Designing a nanobody against toxin YoeB

The site on toxin YoeB from the Patescibacteria group poses a mixed chemical problem: hydrophobic and aromatic side chains lie across strands and loops, interspersed with charged and polar ones. A binder has to cover the nonpolar surface without stripping water from polar groups that it cannot pair. All structures and outcomes here are computed predictions, and none has been tested experimentally.

Target sequence: MELRFTTSFEAEHKKITRGNDPLKRKIKKQLRLLLANINHPSLRLHKLASGLFWSISIDKSVRALIIIEKEWIYVYHIGKHEDVY

Starting nanobody: EVQLLESGGGEVQPGGSLRLSCAASGFSVGNHIMSWYRQAPGKQREWVSTIFPDGRLFYAESVKGRFTISRDNAKNTLYLQMSSLRAEDTAVYYCARLDIIWRGGYPHVEIVWGQGTLVTVKP

A model of the two together, with the target as the first chain:
Amino acid sequence: MELRFTTSFEAEHKKITRGNDPLKRKIKKQLRLLLANINHPSLRLHKLASGLFWSISIDKSVRALIIIEKEWIYVYHIGKHEDVY
Amino acid sequence: EVQLLESGGGEVQPGGSLRLSCAASGFSVGNHIMSWYRQAPGKQREWVSTIFPDGRLFYAESVKGRFTISRDNAKNTLYLQMSSLRAEDTAVYYCARLDIIWRGGYPHVEIVWGQGTLVTVKP
């Protein structure tokens, strides 16, 4: 099981972590947990009604959108309100 | 102003092929998450396939290897090439644009639906 990142995620990550090293570290921590144990309670894994996306918690105000495939997890979006569009 | 208009549905024999089209207006398909869904009689609408702005493709397990999603940005059109069709593929197929909206710190997917096109796979 590996993580893969979209260009959309990379741009969003850069934007929200600019000048915010604590958030940058928290994202790394949560992504490591995702690989180690997708059912870890702090991830608060939740499938969205679209049938494709799952979300995981980074912190109280930041979540990431993922797509779960057999061999890898695709990290598509990360953000707060207004920064996702 | 935003519209999605599907076409290409019809009747086909098992093992046959169809190509569905979705003409979009009011936005550019290449800049949005675009999907196909389907709804069989008496069942809930289910996700079929998605193409992302960066060109990545995803498929429901039930259609993997048989269906191909694609787009033509110059024509502003989304496609679904269906092959090896089975009776269980009989459904109304919907084109959809998926909008990710963050509300109270949680992501939601809002969906803009087309009107649908019927695909019938004869027994």

Numbering is sequential along each chain and follows no antibody scheme. At the start, the binder's framework residues Tyr37 and Trp47 meet the target loop from Ser50 to Leu52, its CDR2 covers target Leu52, Ile67 and nearby aromatics, and its CDR3 reaches across target Leu65 and Arg63 to His81. Each variant is built on the incumbent, the best design so far, and compared with it.

Variant 1 changes isoleucine 100 to valine in CDR3, with no predicted effect on binding. Isoleucine touches target Phe53, Leu65 and His77, while the shorter valine reaches only Phe53, so the extra reach seems dispensable in this setting. The starting design remains the incumbent.

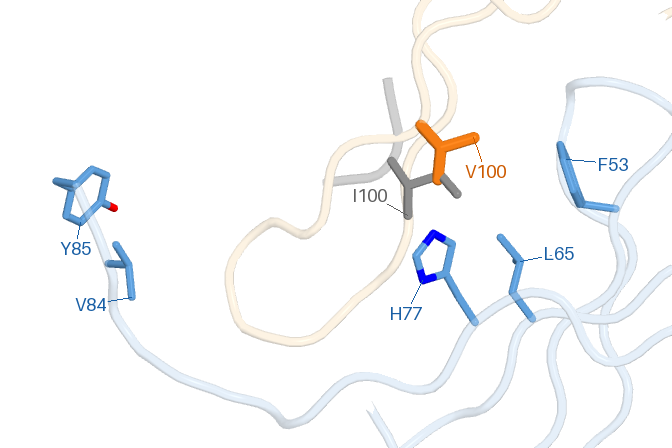
Isoleucine 100 to valine, with the old side chain in gray, the new one in orange, and target residues including Phe53, Leu65 and His77 in blue. Only one of the repeated predictions is pictured each time, with dashes for its possible hydrogen bonds; the text goes by what most predictions agree on, which may be fewer bonds.

Variant 2 combines tryptophan 102 to alanine with glycine 105 to isoleucine in CDR3, and is expected to bind on par with the incumbent. Alanine gives up the indole's packing against target Arg63, Gly79 and His81. Position 105 goes from grazing target Arg63 and His81 to grazing His81 and Glu82, and binder Ile100 picks up target Tyr76. Losses and gains may offset each other, and neither edit is kept.

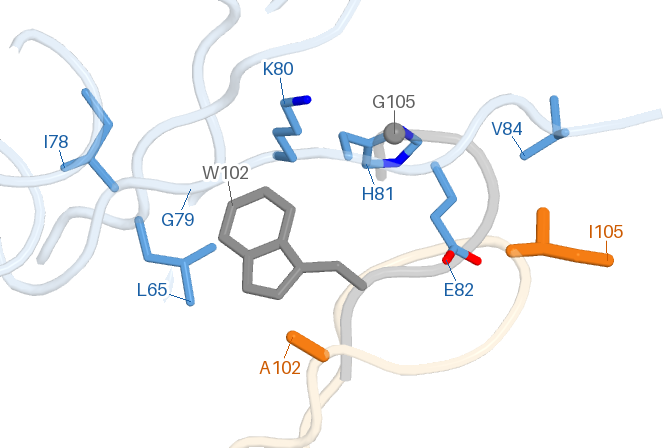
Tryptophan 102 to alanine and glycine 105 to isoleucine, near target Leu65 and Ile78 through Glu82.

Variant 3, serine 28 to threonine in CDR1, would seem to leave predicted affinity where it was. Neither side chain makes lasting contact with the target, which probably explains why the added methyl matters little, although binder Ile100 again gains target Tyr76. The edit is dropped.

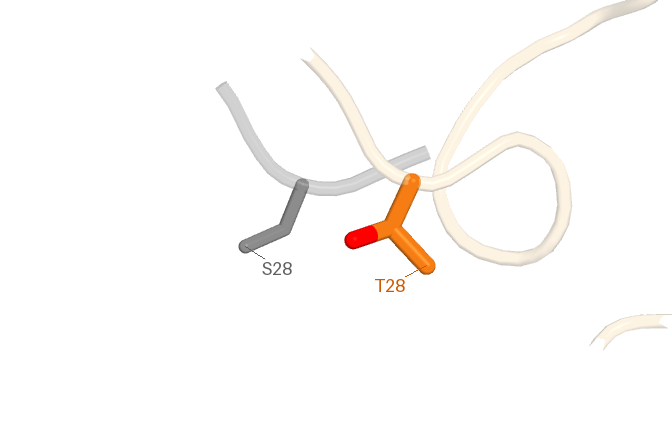
Serine 28 to threonine, with no target residue near enough to draw.

Variant 4, isoleucine 101 to phenylalanine in CDR3, counts as neutral for modelled binding. Isoleucine has no stable partner on the target, whereas the ring reaches target Tyr85. Contact with this terminal residue apparently adds little, and the incumbent stands.

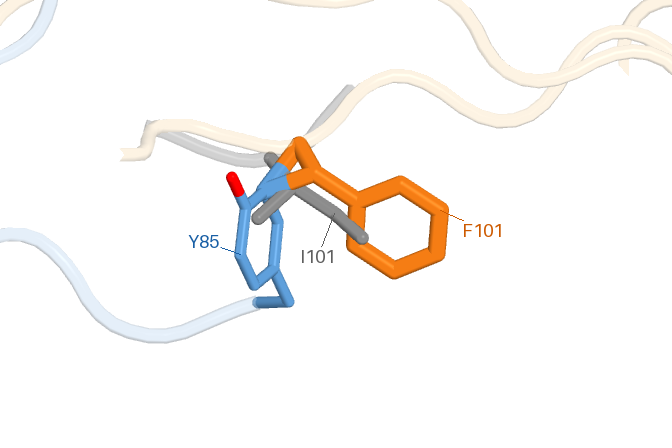
Isoleucine 101 to phenylalanine, beside target Tyr85.

Variant 5 introduces threonine 50 to leucine in CDR2, which has no appreciable effect on computed binding. Both residues rest against target Leu52. Binder Asp54 and Trp102 gain hydrogen bonds to target Thr7 and His77, respectively, but binder Tyr37 loses its bond to the target Ser50 backbone, and binder Phe52 and Phe58 come off target Leu52. The larger side chain seems merely to trade contacts and is not kept.

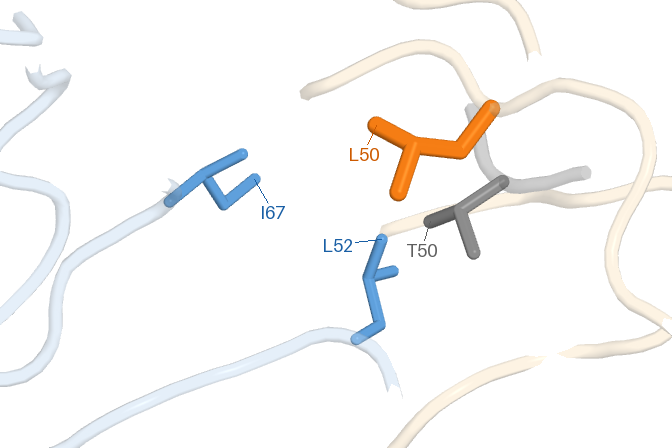
Threonine 50 to leucine, with target Leu52 and Ile67.

Variant 6, proline 53 to methionine in CDR2, puts the binder level with the incumbent in predicted binding. Proline makes no consistent contact and methionine only brushes target Tyr76, which binder Ile100 now also touches. The flexible side chain presumably buries too little surface to matter, and proline stays.

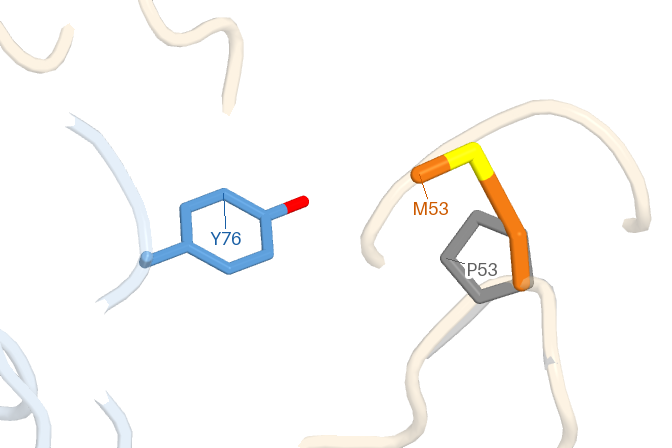
Proline 53 to methionine near target Tyr76, with the old binder overlaid on the new pose.

Variant 7, histidine 108 to aspartate in CDR3, appears to leave predicted affinity higher. Histidine has no stable target contact and aspartate only skims target Leu48, so direct contact does not explain the gain. Nearby, however, binder Gly104 forms a backbone-to-backbone hydrogen bond with target Glu82, and binder Tyr106 bonds to the backbone of target Lys60 and lies against Ser61. Aspartate may favor a loop shape that seats these neighbors better. This variant becomes the incumbent.

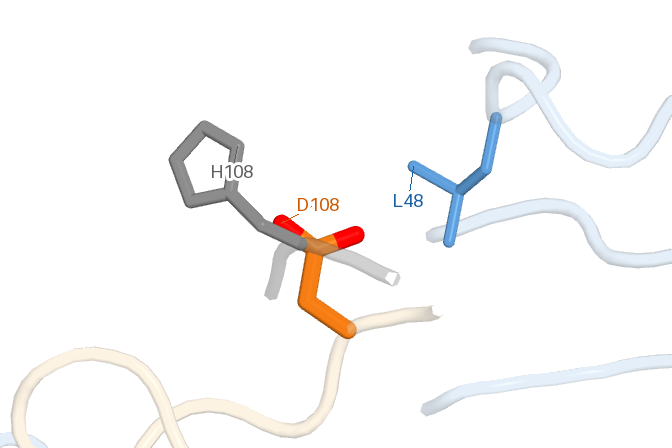
Histidine 108 to aspartate, beside target Leu48.

Variant 8, tyrosine 106 to asparagine in CDR3, is a loss for modelled binding. Besides bonding to the target Lys60 backbone, tyrosine spreads over target Ser61, Val62, Arg63, Lys80 and His81. Asparagine touches only Arg63, to which it hydrogen bonds. Binder Trp102 gains target Arg63, but CDR3 loses the bond to target Glu82 and some packing against target His77. A small amide seems a poor substitute for a broad ring, and the edit is discarded.

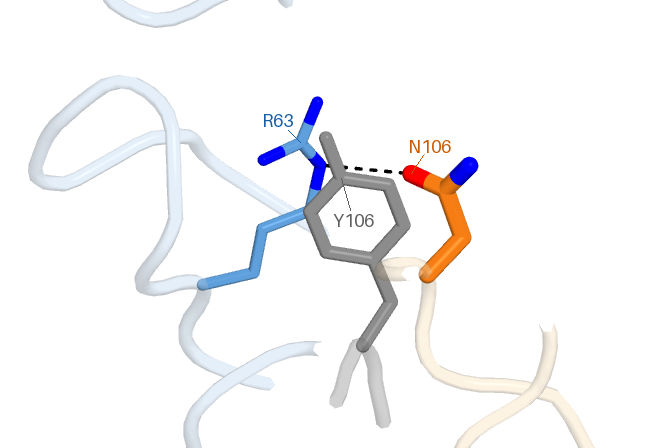
Tyrosine 106 to asparagine at target Arg63, with the old binder overlaid on the new pose.

Variant 9 changes phenylalanine 52 to tryptophan in CDR2 and is predicted to impair binding. Both rings cover target Leu52, Phe53, Ile67 and Tyr76, so the indole finds no new partner. Meanwhile binder Arg56 loses its hydrogen bond and packing with target Tyr74, and binder Tyr106 leaves target Lys80. The added bulk probably disturbs its neighbors, and phenylalanine stays.

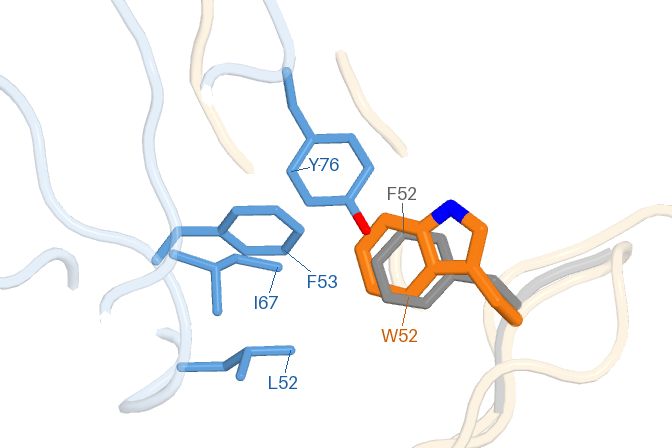
Phenylalanine 52 to tryptophan, among target Leu52, Phe53, Ile67 and Tyr76.

Variant 10 pairs leucine 98 to aspartate with tyrosine 106 to arginine in CDR3, making expected binding inferior to the incumbent's. Leucine's light touch on target Phe53 and all of tyrosine's contacts disappear, and neither charged replacement settles on the target. Hydrogen bonds to target Ser50 and Tyr74 also go, despite new packing elsewhere against target Arg63 and Leu48. Charge may be unwelcome beside target Phe53, and arginine may be repelled by target Arg63, but the effects cannot be separated. Neither edit is kept.

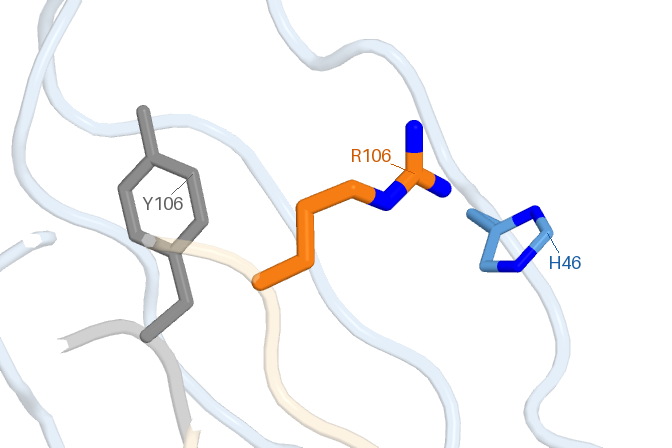
Tyrosine 106 to arginine, with target His46 drawn and the old binder overlaid on the new pose.

Variant 11, proline 107 to alanine in CDR3, would seem to leave computed affinity far lower. Proline fits against target Leu65, His77 and Ile78, while alanine retains only Leu65. Binder Gly104 also loses its bond to target Glu82, and binder Trp47 and Ile100 leave target Gly51 and His77, respectively. Because proline restricts backbone rotation, it plausibly shapes the loop as well as supplying contact surface. It is retained.

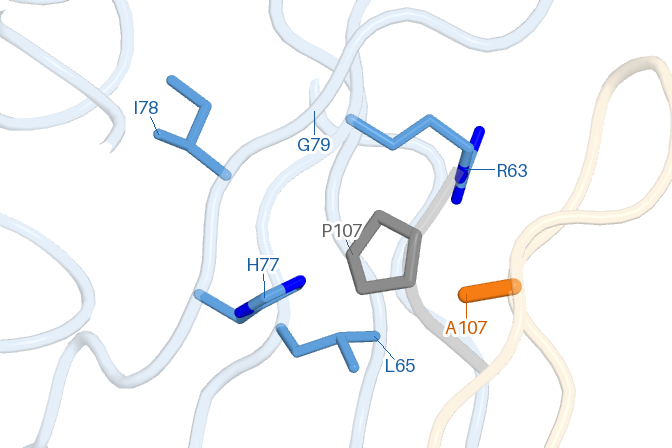
Proline 107 to alanine, with target Arg63, Leu65, His77, Ile78 and Gly79.

Variant 12 repeats threonine 50 to leucine, now with binder Asp108 present, and is a heavy loss for predicted binding. Either side chain touches target Leu52, but with leucine the binder shifts on the target. Binder Tyr37, Trp47 and Ile100 lose their packing against target Ser50, Gly51 and Phe53, respectively, while binder Trp102 gains target His81. The incumbent may have less room for this bulk than the starting design does, so an edit tolerated in one background need not be tolerated in another. Threonine stays.

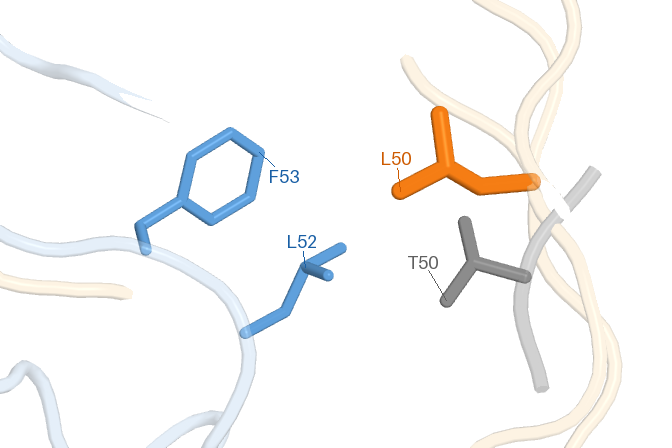
Threonine 50 to leucine, with target Leu52 and Phe53.

Variant 13 introduces phenylalanine 58 to valine in CDR2, which impairs modelled binding. The ring spans target Leu52, Ile67, Glu69, Trp72 and Tyr74, whereas valine reaches only Glu69. Binder Ile33 gains target Phe53, but binder Tyr106 and Pro107 lose some packing. Valine is hydrophobic but probably too short to cover this patch, and the edit is dropped.

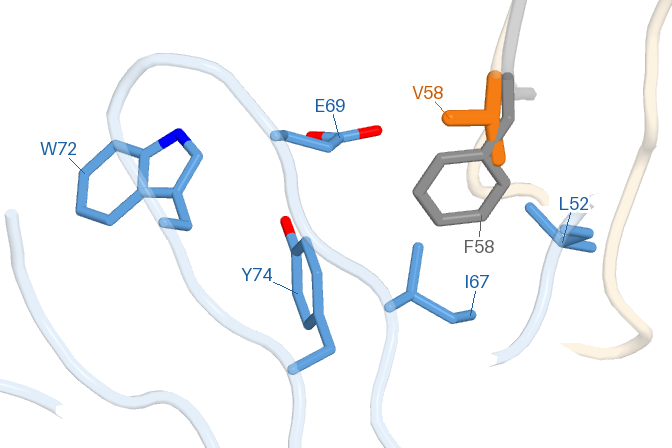
Phenylalanine 58 to valine, facing target Leu52, Ile67, Glu69, Trp72 and Tyr74.

Variant 14, tyrosine 106 to phenylalanine, makes the binder superior to the incumbent in predicted binding. The ring still lies against target Ser61, Val62, Arg63, Lys80 and His81, although the hydrogen bond to target Lys60 is gone, as is the salt bridge from binder Lys64 to target Glu69. The contacts alone do not account for the gain. One reading, consistent with the asparagine result, is that the ring does the useful work while the hydroxyl's bond fails to repay the cost of leaving water. Phe106 joins Asp108 in the incumbent.

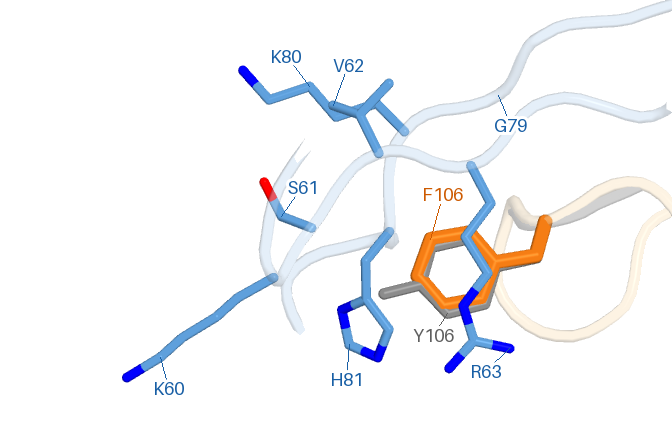
Tyrosine 106 to phenylalanine, with target Lys60 through Arg63 and Gly79 through His81.

Variant 15 combines leucine 98 to isoleucine with isoleucine 111 to leucine in CDR3, and appears to raise computed affinity. The old residues only graze the target, whereas Ile98 sits against target Ser50 and Phe53, and Leu111 against target Ala49 and Ser50. Binder Ile33 also gains target Phe53, and binder Val109 trades target Ser50 for Leu48. Side-chain size is unchanged, so the altered branching probably fits this target loop more closely. Neither edit can be credited alone, and both are carried forward.

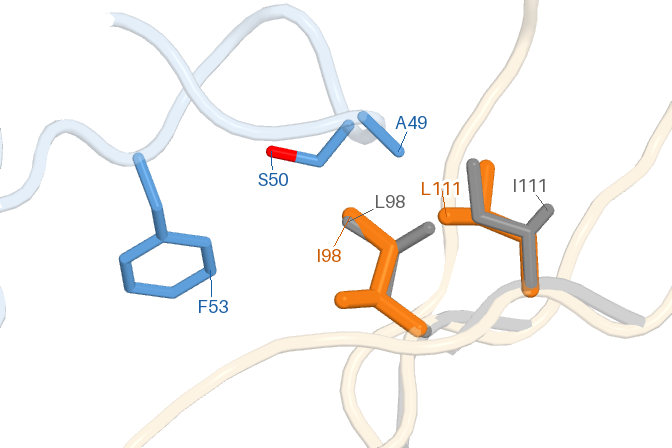
Leucine 98 to isoleucine and isoleucine 111 to leucine, with target Ala49, Ser50 and Phe53.

Variant 16, tryptophan 102 to phenylalanine, rates as neutral for predicted binding. In the incumbent, tryptophan touches target Glu12 and His77, and the smaller ring keeps only His77. Together with variant 2, this suggests a tolerant position. The incumbent is unchanged.

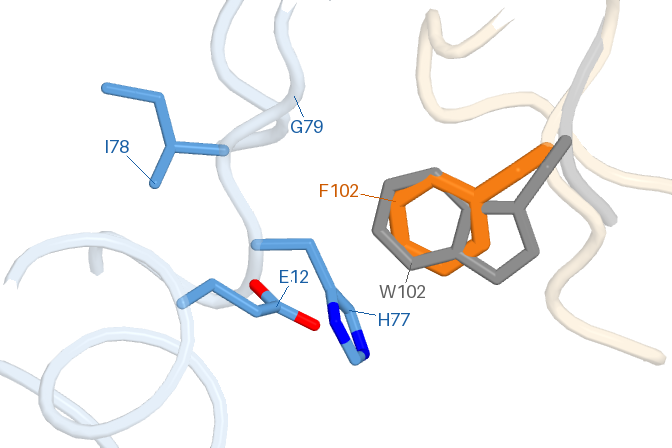
Tryptophan 102 to phenylalanine, near target Glu12, His77, Ile78 and Gly79.

Variant 17 introduces isoleucine 100 to valine together with phenylalanine 106 to histidine, and is predicted to impair binding severely. Position 100 exchanges target Phe53 and Tyr76 for Leu65 while keeping His77, and position 106 keeps target Arg63 but loses Ser61, Val62 and His81. Among other rearrangements, binder Gly105 gains a backbone hydrogen bond to target His81 as binder Gly104 loses its bond to target Glu82. The smaller, more polar histidine ring is a plausible cause, since valine alone is neutral in variant 1, but that background differs and the blame remains uncertain. Neither edit is kept.

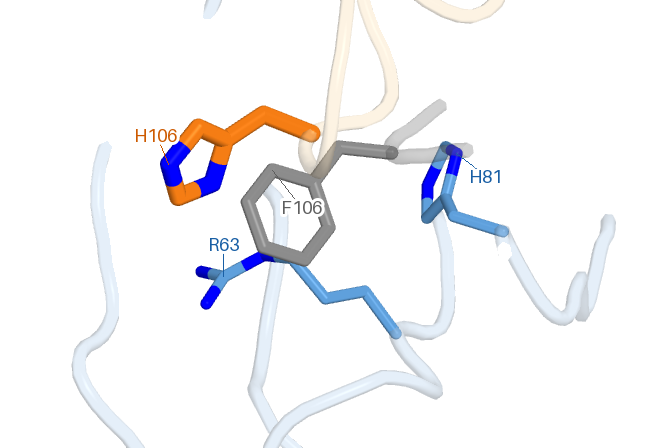
Phenylalanine 106 to histidine near target Arg63 and His81, with the old binder overlaid on the new pose.

The best design overall is variant 15, which carries leucine 98 to isoleucine, tyrosine 106 to phenylalanine, histidine 108 to aspartate and isoleucine 111 to leucine. It is predicted to bind far better than the starting design, and its interface is modelled with confidence.

Final sequence: EVQLLESGGGEVQPGGSLRLSCAASGFSVGNHIMSWYRQAPGKQREWVSTIFPDGRLFYAESVKGRFTISRDNAKNTLYLQMSSLRAEDTAVYYCARIDIIWRGGFPDVELVWGQGTLVTVKP

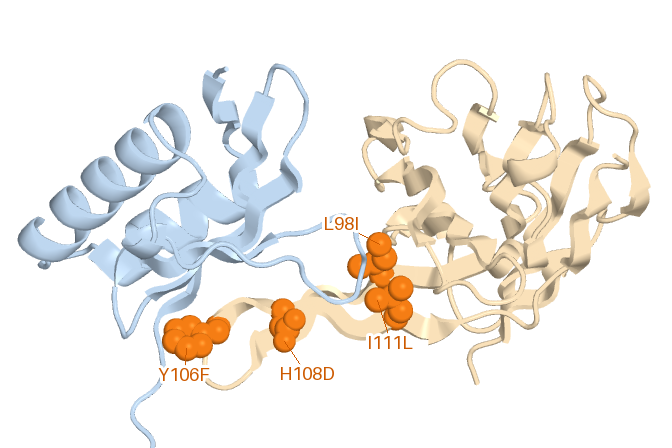
The final complex, with the target in pale blue, the binder in pale orange and the side chains that differ from the start as orange spheres.

The predictions favor a binder that covers this site with closely fitted nonpolar side chains. In CDR2, that means Phe52 and Phe58 over the patch around target Leu52 and Ile67, with the small Thr50 beside them and framework Tyr37 and Trp47 along target Ser50 to Leu52. In CDR3, it means Phe106 against target Ser61 to Arg63 and His81, Pro107 against target Leu65 and His77, and the pair Ile98 and Leu111 against target Ala49, Ser50 and Phe53. Binder Asp108 is favored too, perhaps for supporting the loop shape that lets binder Gly104 bond to target Glu82.

The edits tried at binder positions 28, 53, 101 and 102 offer no predicted gain. The predictions weigh against extra bulk at binder positions 50 and 52, a short side chain at 58, loss of the proline at 107, and small polar residues at 106, as well as charges introduced together at 98 and 106.